Mutating a minibinder against bacterial deoxyribose-phosphate aldolase

The target was a bacterial deoxyribose-phosphate aldolase: MFLRPPADAQLHTRLDQAFLKADPAATVESLRAQVDLAIHLQLRSLCVPPLLAGTVKKHNPQLRVSTVVAYPLGMESASCKYFAIEELMEQGIDEFDVVLDLFALVNGNMAKLAAEAGKLGTLCRRQQRMLKVIIETPILDDARITEVVHVLRDAPVDCVKTSTGYGRDATKLEHVELIRRELGEDRLVKCSGGVRSREDAVRMVEAGADIIGTSSAEEILAS

The starting minibinder was: SVEAVRRFLAALERMARPEDRPAIRRYQEMYEALLEDIGGSDEDLAVEYGMHLARQALKRMFGL

Predicted structure:
């Protein structure tokens, strides 16, 4: 069970820095710079691709390391997602940002979504690791967001996360408000997608986010 | 199912930005052409191909 941070928590403790996009210019030096940034700025976590996560955690055991599963499309079987999480747990990974089955979600197959969330959430809670589920709000309307949030509220899911960051539109503030209202007060909300300034981050926290997912943590803290 | 693929592609076409809609419509047209060509003789092929097109449509929405 993961508690919400206190309302007066400092902004840097809410920031999950992401180093996820395929970049042909990315190097070992780029990864090291991201690790150093997360440590120096005392960020909440660093999120890296699955193949890098174990090495990052091994060399930085005090850093909270997360990774993504079925990212960014979510179109893997629940069993494949389950085994990916098990393997990453063995490597010491702290948190898992899992993309929900977006095909089922767009089609409104809530029974399939409940089964997937239940399976993955039970695994993560049994091992005391945080499960964040990405619902990709930019491709959903308010009614569908409400439906899936109610499914996740009734599942052993620790956090609802708004977006992969691959959508063309930034996460809407009103969607964060909607998720918080429909999820209740006891679960975590992670807002990601388009947050690049302190002002935007503060507004999303005021709307109900606990965690801000961003590739721009240094810019946010400097602004 | 075939109907689930149809619904998914239709939903994405409605939600897409105008510049992405022609590509999603082409995927819909490709799917209907396959369905007519096989005439219901291979449901598993129809669903498997449909899921491929669904993936491609979603990639388009993500700019991939």
């Amino acid at each position: 069970m993961f508690l919400r941070p206190p309302a007066d928590a400092q902004l840097h403790t809410r920031l999950d820095q992401a180093f996820l996009k395929a970049d042909p210019a990315a190097t070992v030096e780029s990864l090291r710079a991201q690790v150093d940034l997360a440590i120096h700025l005392q960020l909440r976590s660093l999120c890296v691709p699955p193949l890098l996560a174990g090495t990052v955690k091994k060399h930085n055991p005090q850093l909270r390391v997360s990774t993504v599963v079925a990212y960014p499309l979510g179109m893997e079987s629940a069993s494949c997602k389950y085994f990916a999480i098990e393997e990453l747990m063995e490597q010491g990974i702290d948190e898992f940002d899992v993309v929900l089955d977006l095909f089922a979600l767009v089609n409104g197959n809530m029974a399939k979504l409940a089964a997937e969330a239940g399976k993955l959430g039970t695994l993560c809670r049994r091992q005391q690791r945080m499960l964040k589920v990405i619902i990709e709000t930019p491709i959903l309307d308010d009614a569908r967001i409400t439906e899936v949030v109610h499914v996740l509220r009734d599942a052993p899911v620790d956090c609802v996360k708004t977006s992969t960051g691959y959508g063309r539109d930034a996460t809407k503030l009103e969607h964060v408000e909607l998720i918080r209202r429909e999820l209740g007060e006891d679960r975590l909300v992670k807002c990601s997608g388009g947050v690049r300034s302190r002002e935007d981050a503060v507004r999303m926290v005021e709307a109900g986010a606990d965690i801000i997912g961003t590739s721009s943590a240094e810019e946010i803290l400097a602004s | 199912s075939v109907e689930a693929v149809r619904r998914f592609l239709a939903a994405l076409e409605r939600m897409a930005r105008p510049e992405d809609r022609p590509a999603i419509r082409r995927y819909q047209e490709m799917y209907e052409a396959l369905l007519e060509d096989i005439g219901g003789s291979d449901e598993d092929l129809a669903v498997e191909y449909g899921m491929h097109l669904a993936r491609q449509a979603l990639k388009r929405m993500f700019g991939l």

All structures and outcomes here were computed, with each effect judged by the score of a predicted interface, and none was confirmed by experiment.

The first mutant combined R7V and L64M, and it was a far poorer predicted binder than the starting design, which remained the template, the best design so far. The binder's R7, in helix 1, had only grazed target N107, while its terminal L64 had rested against target Y166. The mutant could not be placed reliably on the target, and the two mutations could not be judged separately.

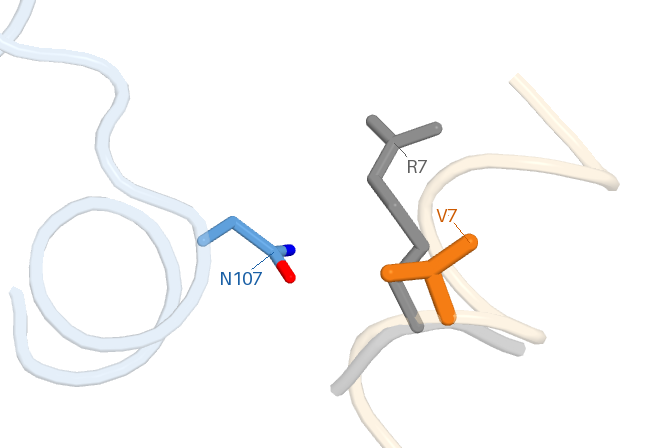
R7V is overlaid on the template's pose near target N107, with the old side chain in gray, the new one in orange and the target in blue. Each close-up shows one of several predicted models, with close polar atoms joined by dashes; a bond that most other predictions lack is treated as absent in the text.

With R17P and R55M, the modelled interface deteriorated sharply. The binder's loop residue R17 had lain against target R168 and formed a salt bridge with D169. R55, in helix 3, had touched target L73 and M75 and hydrogen-bonded to the M75 backbone. Neither new side chain could supply those polar interactions, so either mutation may explain why no dependable pose emerged.

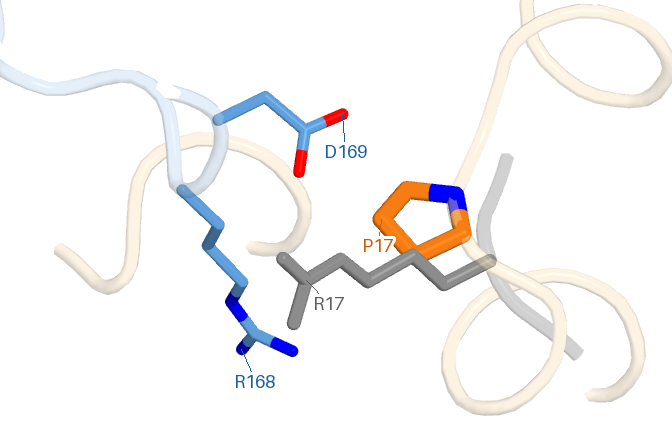
R17P is shown with target R168 and D169.

F62R, in helix 3, was predicted to weaken binding greatly. The phenylalanine ring had sat among target P72, L73, E136 and Y166. Arginine might in principle have paired with E136, but the binder's position became uncertain, suggesting that a flexible, charged chain was a poor substitute for a ring among these mostly nonpolar neighbours.

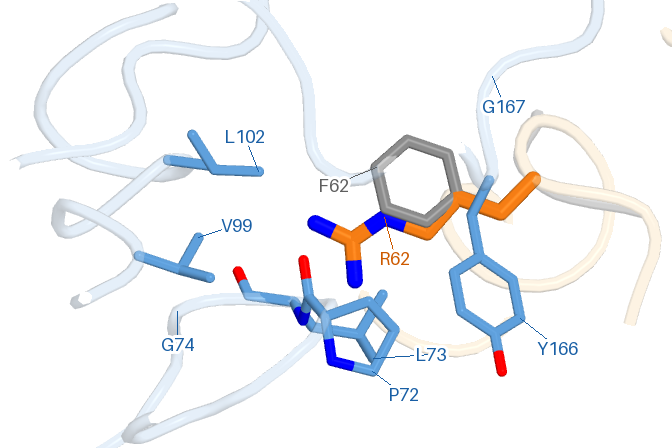
F62R is overlaid on the template's pose among target residues including P72, L73, L102 and Y166.

R17W was predicted to be harmless but brought no gain, and the template stayed. Tryptophan gave up the salt bridge to target D169, yet hydrogen-bonded to that residue and lay against both it and R168. It also removed a positive charge from beside R168, so the losses and gains may have cancelled.

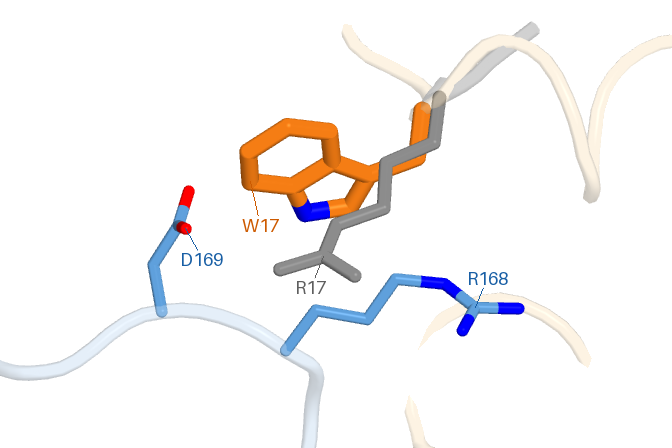
R17W is shown beside target R168 and D169.

The pair D20Q and F62G was far inferior by the score. D20, in helix 2, had formed a salt bridge with target R168, which neutral glutamine could not preserve. Glycine removed the whole ring from beside target P72 and Y166, and it also tends to loosen helices. Either change could have left the mutant without a settled placement.

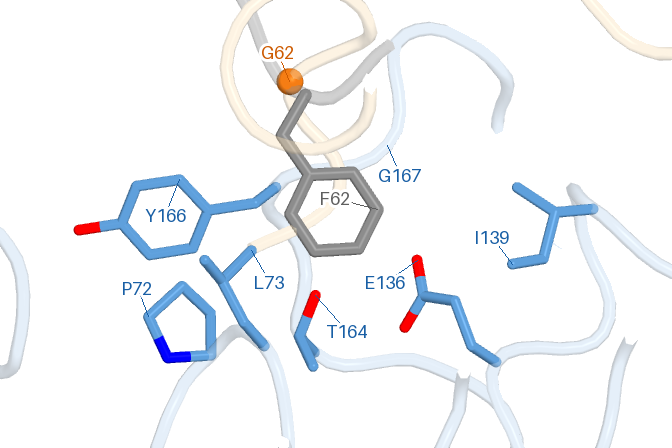
F62G is overlaid on the template's pose near target residues including P72, L73, E136 and Y166.

Combining D20E with L64F gave a much poorer predicted binder. Glutamate kept the charge that had paired with target R168 but lengthened its reach, while phenylalanine put a bulkier group where leucine had met target Y166. Although both changes were chemically modest, the resulting complex was too uncertain to show which mattered.

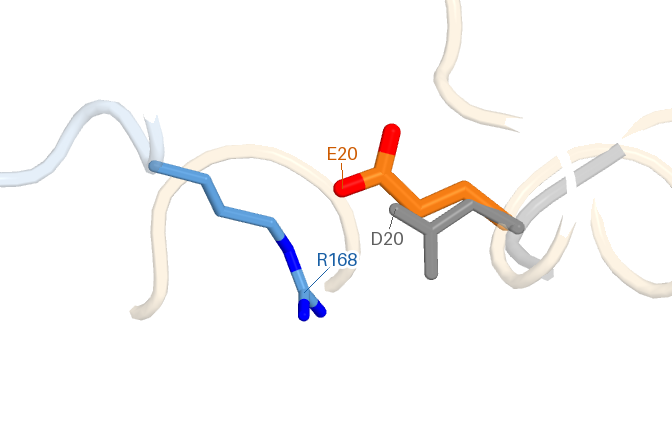
D20E is overlaid on the template's pose next to target R168.

L64M alone was predicted to be very harmful. The binder again lacked a reliable pose, so the first mutant had not needed R7V to fail. Branched leucine may have fitted against target Y166 in a way that the more flexible methionine did not, though this small contact hardly explained so large an effect.

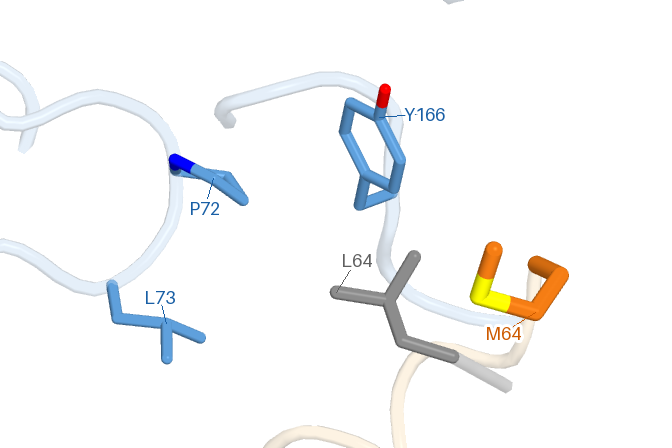
L64M is overlaid on the template's pose with target P72, L73 and Y166.

When L12M and D20H were made together, the modelled interface improved, and this mutant became the template. In helix 1, L12 had made no lasting target contact, whereas M12 reached target V106. H20 gave up the salt bridge to target R168 and found no steady partner. Elsewhere, binder R7 gained a hydrogen bond to target N107, F8 lost its backbone hydrogen bond to the same residue, and F62 added contact with target G167. The salt bridge was evidently dispensable here, but neither mutation could be credited alone.

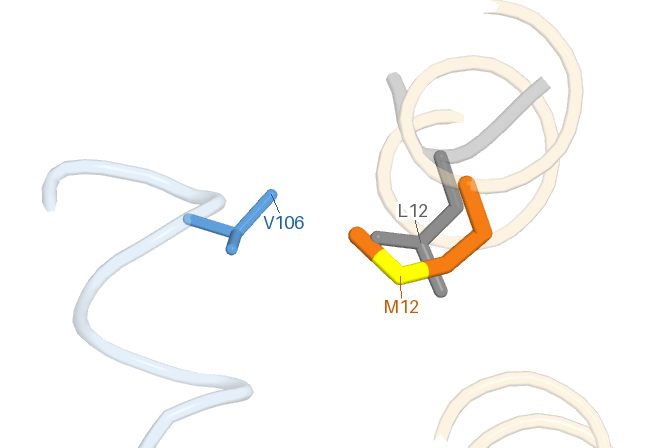
L12M is shown with target V106.

F8L and M15A, both in helix 1, were together predicted to weaken binding severely. F8 had lain against target F103 and V106, and M15 against target I139. Both mutations shrank a hydrophobic side chain, and with no trustworthy pose, this mutant did not reveal which reduction was costly.

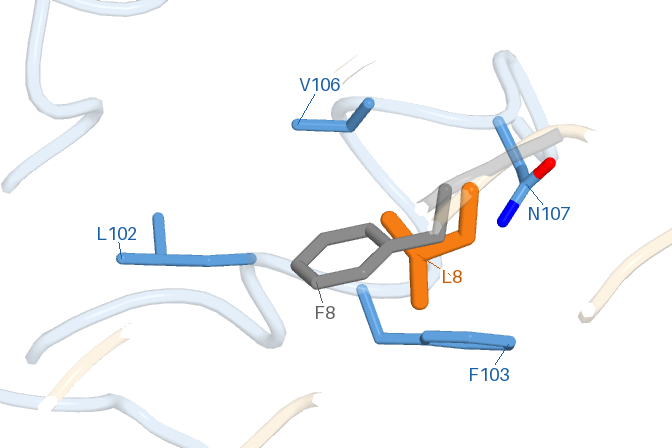
F8L is overlaid on the template's pose near target L102, F103, V106 and N107.

By itself, F8L was far inferior to the template by the score. It was enough to leave the binder without a defined position. Leucine is hydrophobic too, so the surface formed by target F103 and V106 probably called for the size or flat face of the phenyl ring.

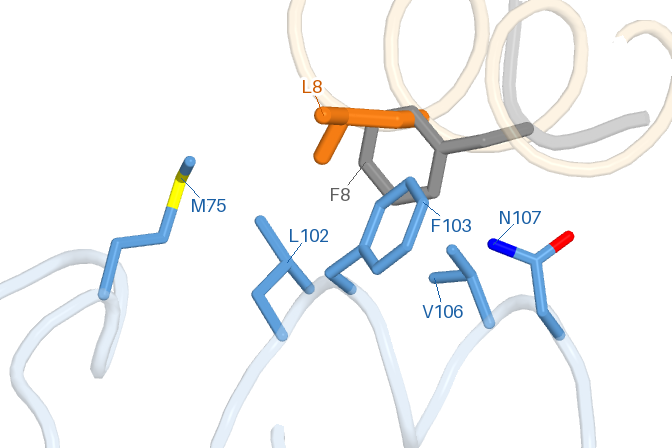
F8L is shown with target M75, L102, F103, V106 and N107.

A4S with F62Y left the modelled interface about as good as before, and neither was carried forward. In helix 1, S4 kept alanine's contact with target F103 and its backbone hydrogen bond to N107. Y62 still lay against target P72, L73, Y166 and G167, and now hydrogen-bonded to E136. Binder R55 gained a salt bridge to target E76, but R21 approached the like-charged target R168 and M12 left target V106. Keeping an aromatic ring at position 62 appeared to preserve the fit.

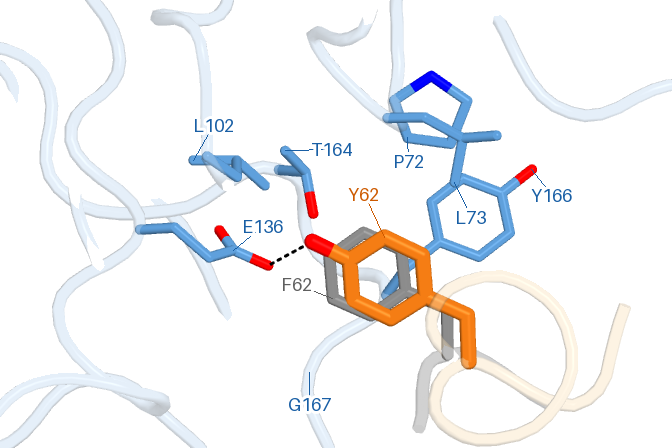
F62Y is shown among target residues including P72, L73, E136 and Y166.

The F8Y mutant was a far poorer predicted binder. Tyrosine added only a hydroxyl to the ring that had met target F103 and V106, yet no convincing complex remained. That group may have been crowded, or buried without a partner. At position 62, by contrast, tyrosine had found target E136 to bond with.

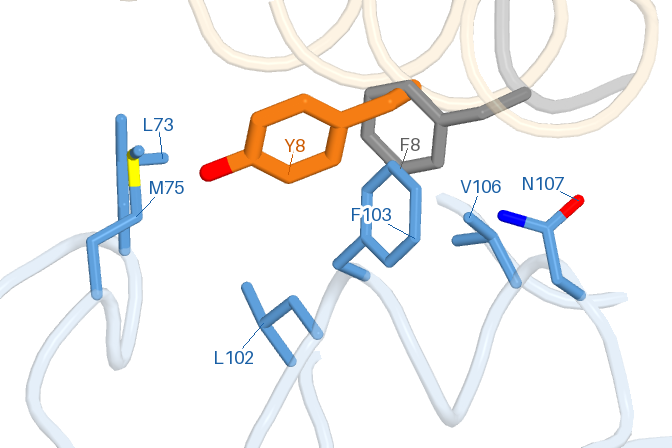
F8Y is shown near target residues including L102, F103, V106 and N107.

M15A on its own was predicted to strengthen binding, and it joined L12M and D20H in the template. Alanine still touched target I139, and the backbones of the neighbouring binder residues R14 and A16 gained hydrogen bonds to target R168. The smaller side chain plausibly let the end of helix 1 settle closer. The gain came even though M12 lost contact with target V106 and R21 came near the positive charge of R168. In the earlier pairing, F8L had masked a useful mutation.

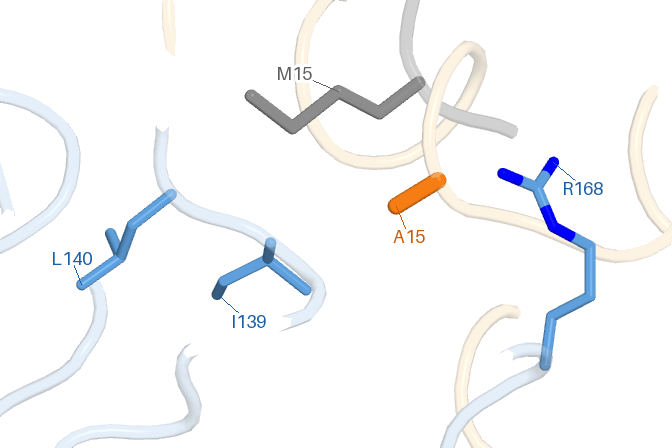
M15A is shown with target I139, L140 and R168.

R55I made the modelled interface deteriorate greatly. Isoleucine still touched target M75 but could not donate arginine's hydrogen bond to its backbone. Farther away, binder R14 lost its bond to target R168, F62 its contact with L102, and L64 its contact with P72, although M12 reached target I139. These scattered changes suggested that the arginine helped to hold the whole binder in position.

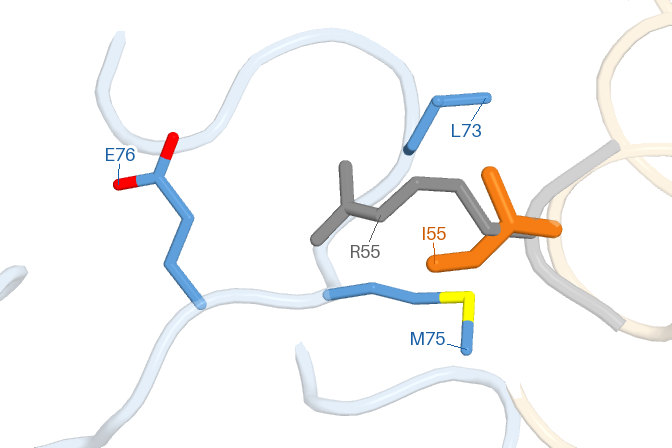
R55I is shown beside target L73, M75 and E76.

F62L was predicted to be harmful. In this template the ring had touched target P72, L73, L102, E136, Y166 and G167, whereas leucine reached only P72 and Y166. Binder R14 also lost its backbone bond to target R168. The setback was milder than F62R had caused earlier, consistent with a smaller hydrophobic residue partly filling a site suited to a ring.

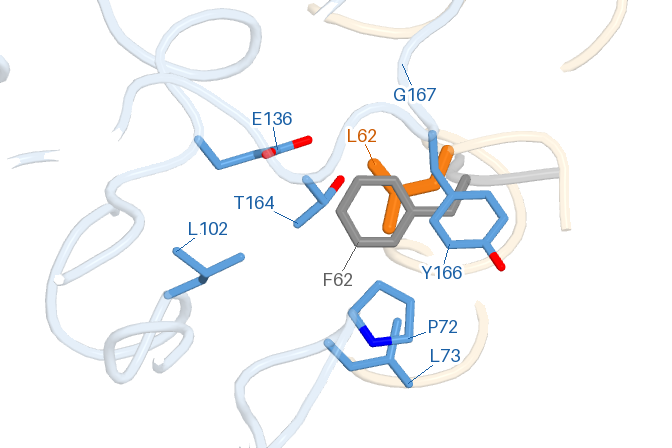
F62L is shown among target residues including P72, L73, L102, E136 and Y166.

A mutant carrying A15I and R55L proved much inferior by the score. I15 kept contact with target I139, but the backbone bonds from binder R14 and A16 to target R168 disappeared, as might be expected if bulk at position 15 held that segment away. L55 lay against target L73 and M75 without the hydrogen bond to the M75 backbone. Both explanations fitted earlier mutants, but their shares could not be separated.

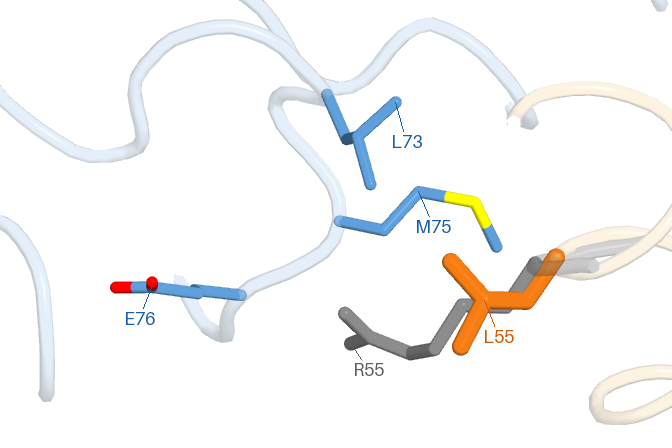
R55L is shown with target L73, M75 and E76.

Pairing F8L with L45M was predicted to weaken binding drastically. L45, in helix 3, had no persistent contact with the target, while F8 had covered target F103 and V106. The mutant could not be positioned with confidence, and loss of the ring was the likelier cause, since F8L alone had done the same to the previous template.

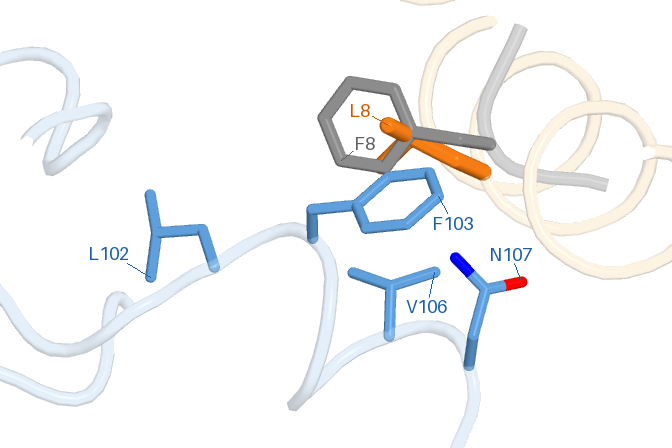
F8L is shown near target L102, F103, V106 and N107.

R14L, in helix 1, gave an essentially equivalent predicted binder and was not adopted. The hydrogen bond from this position to target R168 came from the backbone, and leucine retained it. This probably explained why exchanging a charged side chain for a hydrophobic one mattered so little.

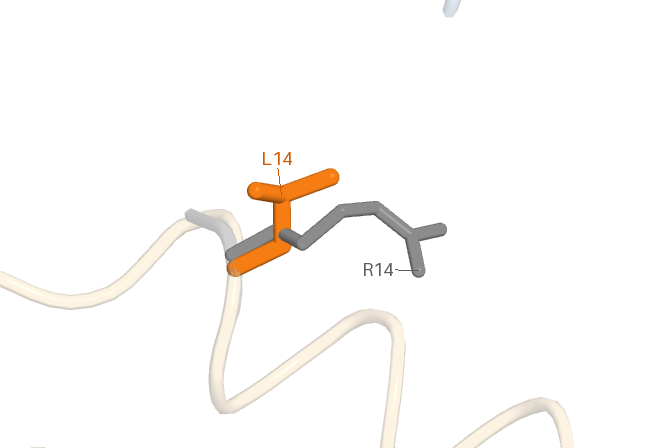
R14L is shown with no target residue close enough to be drawn.

The best design carried L12M, M15A and D20H, and was a far better predicted binder than the starting design, with a confidently modelled interface: SVEAVRRFLAAMERAARPEHRPAIRRYQEMYEALLEDIGGSDEDLAVEYGMHLARQALKRMFGL

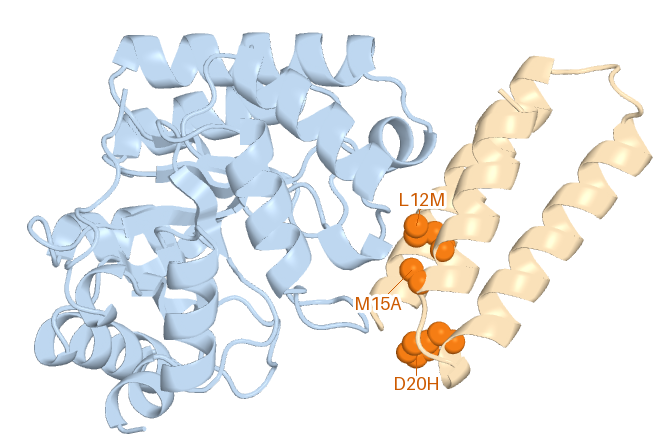
The final complex is shown with the target in pale blue, the binder in pale orange, and the side chains from L12M, M15A and D20H as orange spheres.

Overall, the predictions favored a binder anchored by aromatic residues. Position 8 needed phenylalanine against target F103 and V106, and neither leucine nor tyrosine served. Position 62 needed a ring among target P72, L73 and Y166, with tyrosine tolerated alongside A4S. Arginine was preferred at position 55, where it bonded to the target's M75 backbone, and leucine at position 64, beside target Y166. Binder A4, V5, M51 and A54 surrounded target F103, and L58 met target L73, M75 and L102, but of these only A4 was varied.

Near target I139 and R168, the predictions favored a small alanine at position 15, which apparently let the binder's backbone make hydrogen bonds, while positions 14 and 17 each accepted a very different side chain. M12 and H20 were favored as a pair, although neither kept a steady target contact in the final model. The changes to avoid were removing either aromatic ring, adding a hydroxyl at position 8, replacing R55 with a hydrophobic residue, and exchanging L64 for methionine.